Substitutions in a nanobody designed against a Leptonema illini protein

The target is the transcobalamin-like C-terminal domain-containing protein of Leptonema illini.

Target sequence: MQPIRIILTGLIALTLLQCGKEPSAPQTSGEVTVEITGKTLTGTIVSGATLLETMDKLKAAGQIQFEASGTGEMTMVDSLNGQKNEGAGDTKRNWLYAHNGKLSPLGIGQLKLNPGDRITWCFVLWQDRESCK

Starting nanobody, numbered sequentially along the chain: QVQLQESGGGLVQPGGSLRLSCAASGSLEGVFYAGWYRQAPGKQREPVAISRFDGKTYYAEPVKGRFTISRDNAQNKVYLQMNSLKPEDTAVYYCWLTFEDEDEPSWGQGTQVTVSS

Modelled complex:
């Protein structure tokens, strides 16, 4: 194990300070894009991070607002940027998201991401779900 | 307010099955989420299985593949089929549902599930 001698003030050297406990394999890190009704944001992730973790970081950075019920893999988005789900029924618009161009059946705490992934949030009627790409 | 009453709890051995039922006093039309939470002794109440009105389902990782949520809108009931039960599934199970226009969810009184040899 090499001695670690810097990064008391910088962020980059944190990637080399995993001494003490080695993960079983190095994690890949990178960027994902999150588009919400035409506005594109960038999040930084380690491969296998959940969409929830990404959304939490964007919220903490003040780039989005969202409200959710539940926790972890059970997280259910109630509103995004002030727009609440409208409710049950075919005449109601609700939040859906696509993962790499495909509508996702998963909650945001269940979807795991890799660098380069693209998320598109759409506020649509169920009949229009295929437009969410 | 819609009143909720759970049934189907009880004592079962590991590996067994139970089906919980939640009877609603009114129509499930307009219910956005319906689901089940549980609370084990000394722990916080946690979600187990949730169904969104359009068929999307959410399962907690420990129960995925073993539990199945379903609705019967004609009878105003929500079900939880629990298979391959383990001692760590021991808890009080609460039926829960939401409407988009209500400030607070509706909760049942709970039913005890005990998994013990």

All structures and outcomes described here are model predictions, not experimental results.

1. R52K is predicted to loosen the binder's hold on the target relative to the starting design, which is the first reference. In CDR2, Arg52 hydrogen-bonds to the backbone of target Trp95, a strand residue, whereas the variant has no reliable pose. Lysine keeps the charge, so the reach or hydrogen-bond geometry of arginine probably matters.

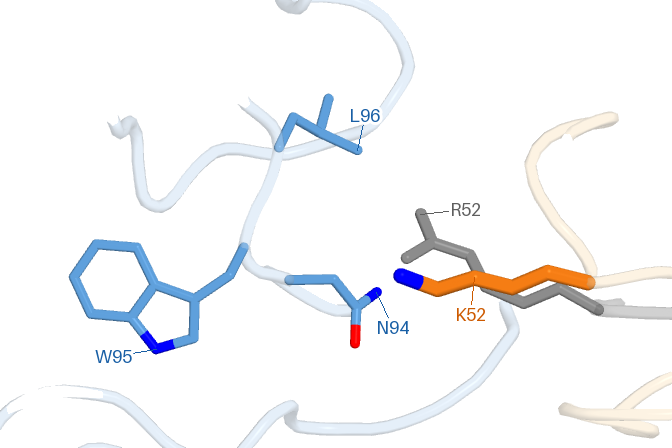
R52K beside target Asn94, Trp95 and Leu96, with the old side chain gray, the new one orange and target residues blue. Each close-up shows one of several predicted models, with close polar atoms joined by dashes; the discussion ignores those that don't recur across predictions.

2. Variant R52W/F53S is predicted to be affinity-lowering. It replaces both the arginine that bonds to target Trp95 and the neighboring CDR2 ring that rests on target Gly87, Ala88 and Asn94. No dependable pose emerges, and either loss could be responsible.

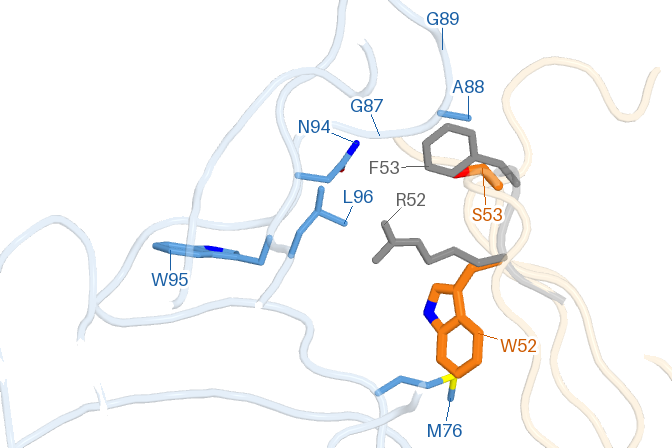
R52W and F53S overlaid on the reference pose, near target Gly87, Ala88, Asn94 and Trp95.

3. Against the target, the D54N form is expected to perform worse than the reference. Asp54 in CDR2 only grazes target Trp126, yet swapping its carboxylate for an amide of similar size leaves the pose uncertain. So slight a contact does not explain the result.

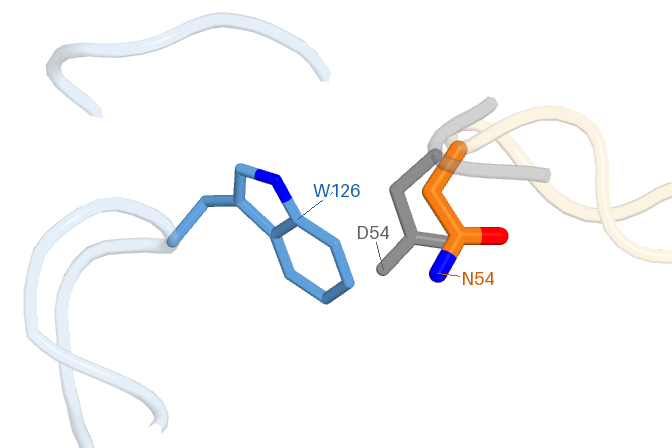
D54N beside target Trp126.

4. F32S/Y33I leaves the modelled hold looser. In CDR1, Phe32 lies against target Asn85, Gly87 and Asn94, and Tyr33 against Met76. The variant cannot be placed with confidence. Removing two adjacent rings may cost too much contact surface, though their contributions are not separated.

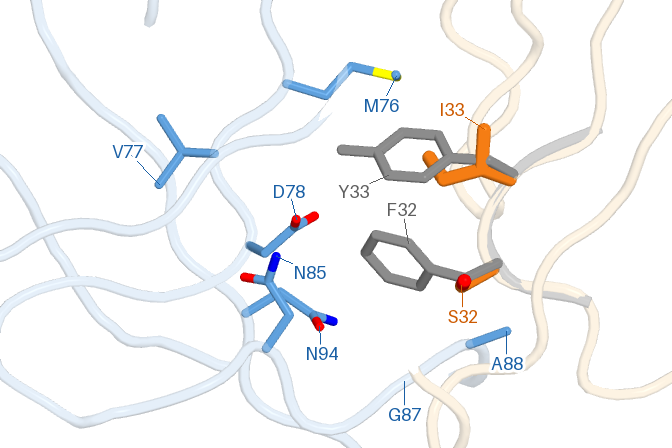
F32S and Y33I overlaid on the reference pose, near target Met76, Asn85, Gly87 and Asn94.

5. Variant Y33M/K56M is computed to lower affinity and has no settled pose. It gives up the ring on target Met76 and the hydrogen bond from CDR2 Lys56 to the backbone of target Ser104. Methionine is long and flexible like lysine, but its side chain cannot donate that bond. Either change may account for the loss.

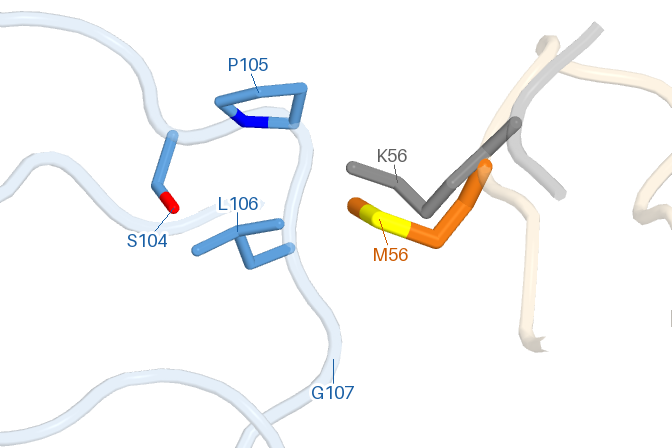
K56M overlaid on the reference pose, near target Ser104, Pro105 and Leu106.

6. The F32Y/D54I form is predicted to fare worse than the reference. It adds a hydroxyl to the ring facing target Asn85, Gly87 and Asn94, and puts a hydrophobic side chain near target Trp126. Its placement is unreliable. Since D54N alone is also unfavorable, tyrosine at position 32 cannot be blamed on this evidence.

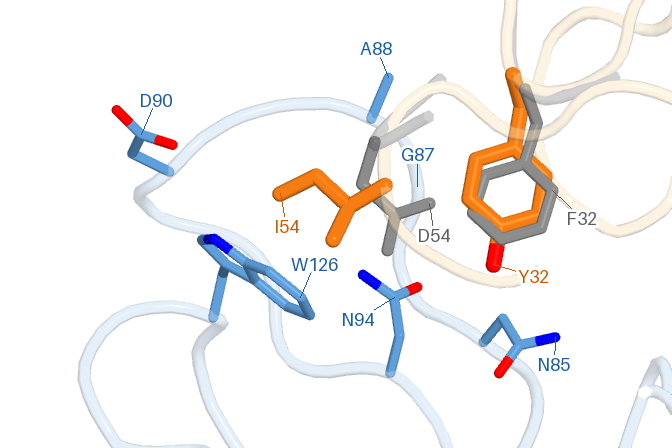
F32Y and D54I overlaid on the reference pose, near target Asn85, Gly87, Asn94 and Trp126.

7. R52Y/E100T loosens the predicted hold, and the binding mode is unresolved. The arginine bond to target Trp95 is again given up, here along with the CDR3 glutamate that touches target Gly87. The result fits a need for Arg52 but says little about position 100.

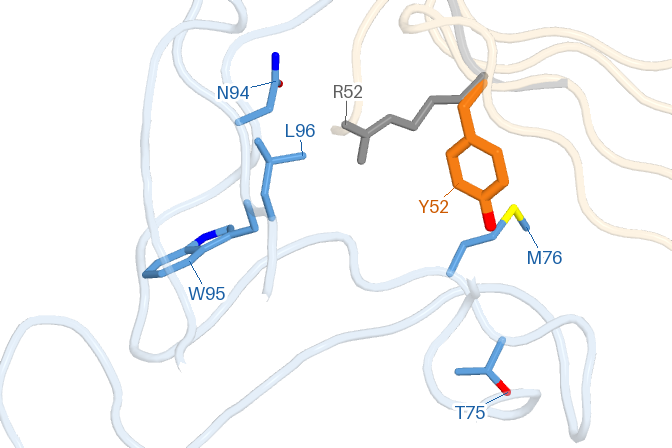
R52Y overlaid on the reference pose, near target Asn94, Trp95 and Leu96.

8. Variant F53N is modelled as affinity-lowering, with no convincing pose. Phe53 covers target Gly87, Ala88 and Asn94. Glycine and alanine leave the loop backbone exposed, which probably suits a broad, flat ring better than a small polar amide.

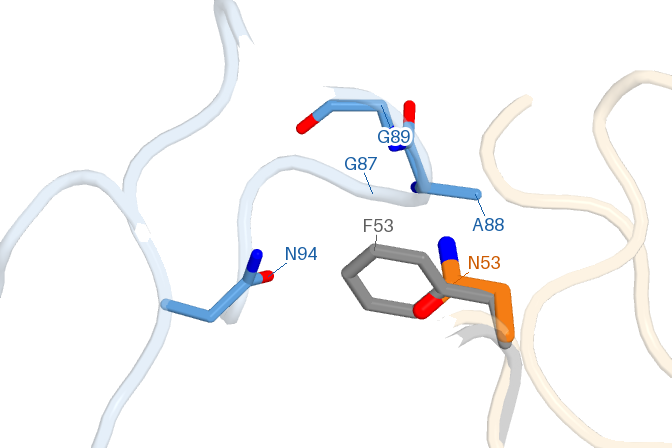
F53N overlaid on the reference pose, near target Gly87, Ala88 and Asn94.

9. Against the target, the F32L form is predicted to perform better than the reference. Leu32 keeps the contact with target Asn85 but gives up Gly87 and Asn94, and the pose shifts. Binder Gly30 and Val31 now form backbone-to-backbone hydrogen bonds with target Ala88, and binder Glu29 meets target Lys92. The smaller, still hydrophobic side chain may let CDR1 settle against this loop. This variant becomes the reference.

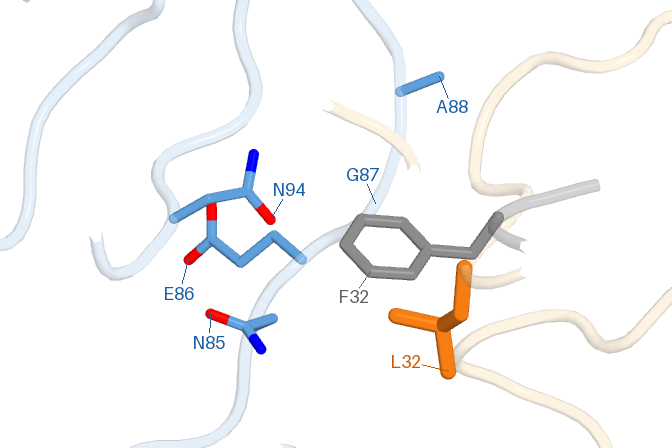
F32L beside target Asn85, Gly87, Ala88 and Asn94.

10. E102Y leaves the computed hold far looser. Glu102 in CDR3 has no persistent contact with the target, yet the tyrosine variant lacks a trustworthy pose. The contacts offer no explanation, although an effect on loop shape or overall charge is possible.

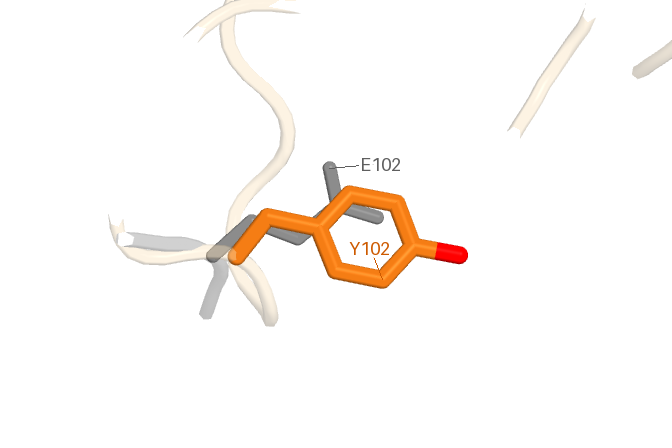
E102Y overlaid on the reference pose, with no target residue close enough to be drawn.

11. Variant Y33G/R52K is predicted to be strongly affinity-lowering, and its pose is indeterminate. In the current reference, Tyr33 both lies on target Met76 and hydrogen-bonds to Asp78. Glycine has no side chain for either role. However, R52K is already unfavorable alone, presumably through the bond to target Trp95, so the cost of glycine is not isolated.

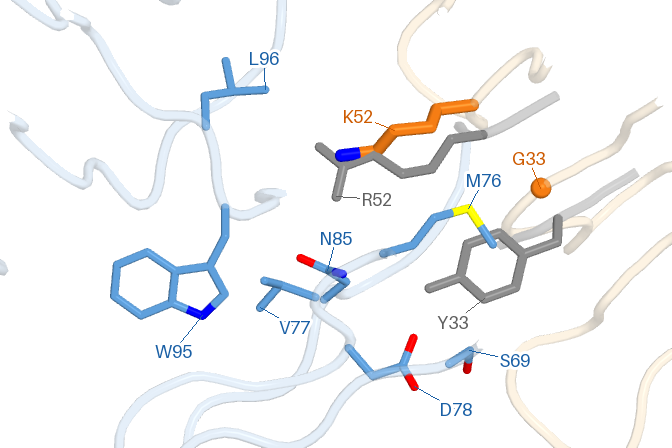
Y33G and R52K beside target Met76, Asp78 and Trp95.

12. The L28M/V31M form is expected to perform far better than the reference. Both CDR1 positions keep their contacts: residue 28 still brushes target Ala88, and residue 31 still bonds to it backbone to backbone. Elsewhere, the backbone of binder Thr57 gains a hydrogen bond to target Gln110, while binder Asp54 loses contact with target Trp126. These modest changes do not readily explain so large a gain. Unbranched methionines may help the loop fit, but neither can be credited alone. Both are carried forward in the new reference.

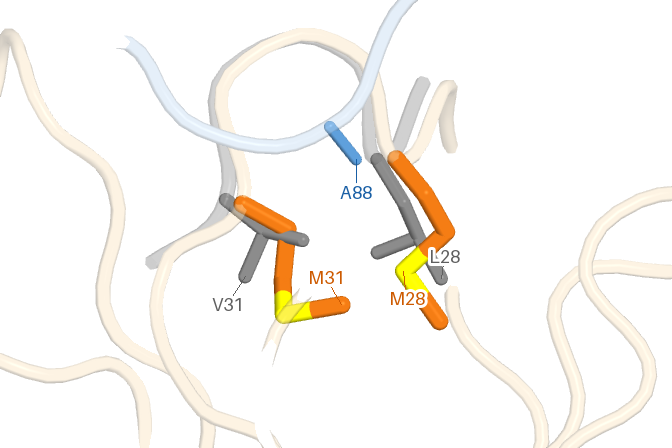
L28M and V31M beside target Ala88.

13. L32V/Y33D makes the predicted hold much looser and leaves no reliable pose. Valine shortens the side chain touching target Asn85. Aspartate removes the ring from target Met76 and puts a negative charge where tyrosine bonded to target Asp78. Repulsion is plausible, but the two substitutions are not tested apart.

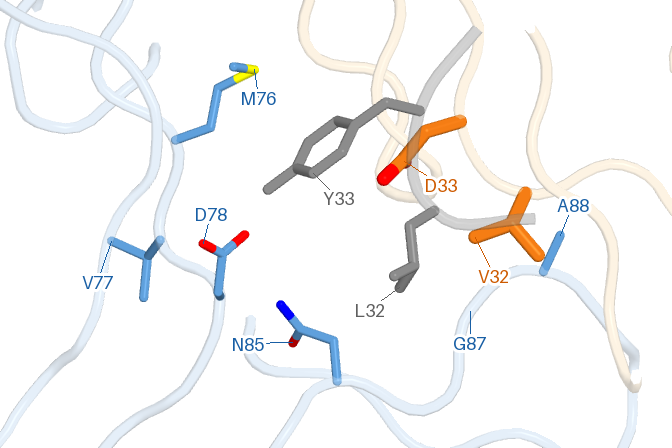
L32V and Y33D overlaid on the reference pose, near target Met76, Asp78 and Asn85.

14. Variant L32I is predicted to be roughly affinity-preserving. Isoleucine contacts target Asn85 as leucine does, and binder Asp54 regains its contact with target Trp126. The site appears to accept either branching pattern in an aliphatic side chain of this size. The reference keeps Leu32.

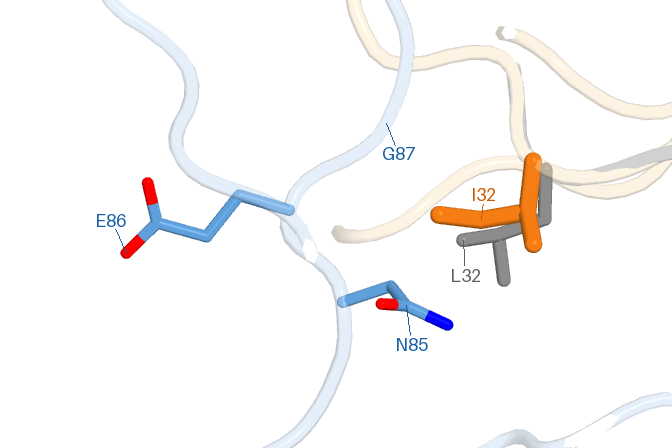
L32I beside target Asn85, Glu86 and Gly87.

15. Against the target, the G30I form is computed to perform far worse than the reference. Gly30 in CDR1 makes a backbone hydrogen bond with target Ala88, and the variant cannot be positioned reliably. A bulky, beta-branched residue may block this close approach or disfavor a backbone conformation that glycine allows.

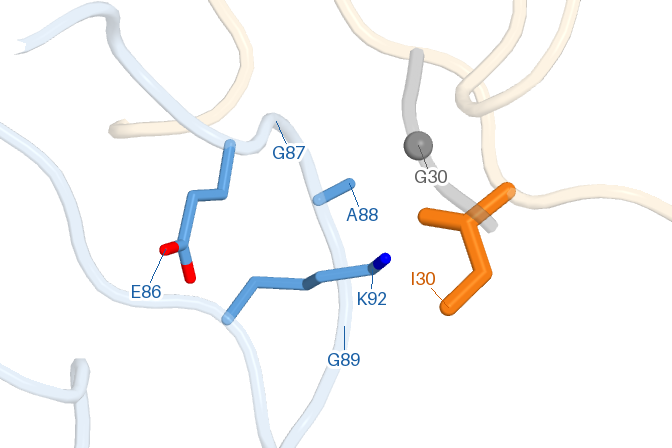
G30I overlaid on the reference pose, near target Gly87, Ala88 and Gly89.

16. F53T leaves the modelled hold far looser, with the pose in doubt. Phe53 now spans target Asn85 as well as Gly87, Ala88 and Asn94. Threonine, like asparagine and serine before it, is probably too small and polar to cover this patch.

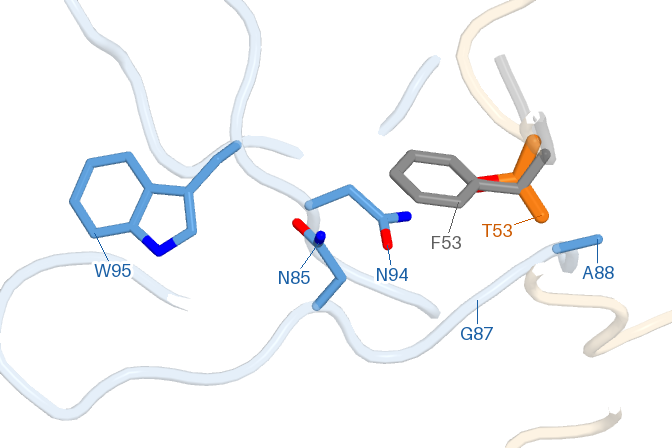
F53T overlaid on the reference pose, near target Asn85, Gly87, Ala88 and Asn94.

17. Variant K56L/Y59I is predicted to lower affinity sharply and has no well-defined pose. Lys56 bonds to the backbone of target Ser104 and lies along Pro105 and Leu106, whereas CDR2 Tyr59 only skims target Met74. Leucine offers hydrophobic surface but no side-chain donor. This makes position 56 the likelier cause, though Y59I may contribute.

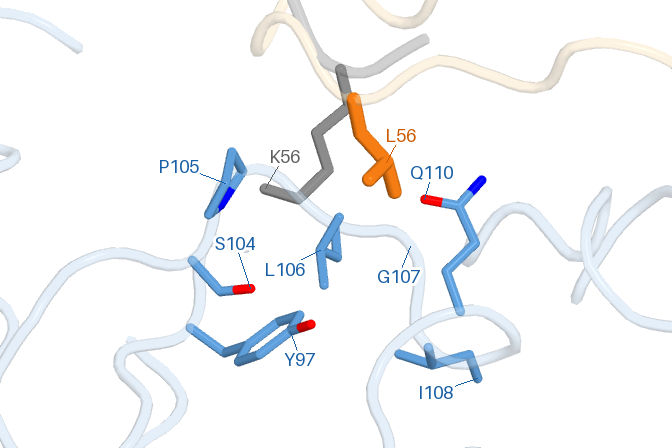
K56L overlaid on the reference pose, near target Ser104, Pro105 and Leu106.

The best design overall is variant 12, which carries L28M, V31M and F32L. It is predicted to bind far better than the starting nanobody, and its interface is modelled with confidence.

Final sequence: QVQLQESGGGLVQPGGSLRLSCAASGSMEGMLYAGWYRQAPGKQREPVAISRFDGKTYYAEPVKGRFTISRDNAQNKVYLQMNSLKPEDTAVYYCWLTFEDEDEPSWGQGTQVTVSS

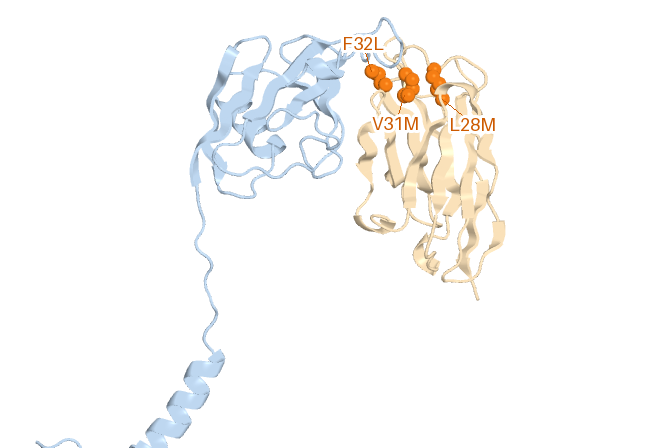
The final complex, with the target pale blue, the binder pale orange and the side chains that differ from the start as orange spheres.

The predictions favor a binder whose CDR1 backbone lies against the target loop at Ala88. That fit is best served by glycine at position 30, leucine or isoleucine at 32, and methionines at 28 and 31, which are supported only as a pair. In CDR2, single substitutions support the aromatic Phe53 over target Asn85, Gly87, Ala88 and Asn94, and Arg52 as the partner for the Trp95 backbone. Tyr33, which serves target Met76 and Asp78, and Lys56, which reaches the Ser104 backbone, also seem worth keeping, though both are changed only in pairs.

In the final model, binder Pro47, Ile50 and Tyr58 cover target Met74, with the latter two also on Met76. Salt bridges join binder Glu100 to target Lys92 and binder Lys64 to target Glu73. Binder Glu61 remains close to the like-charged Glu73. Of these binder residues, only Glu100 is varied, and never alone.

The predictions disfavor bulk at position 30, small polar residues at 53, and even lysine at 52. They also disfavor D54N and E102Y, so an acidic residue with little or no target contact should not be assumed free to change.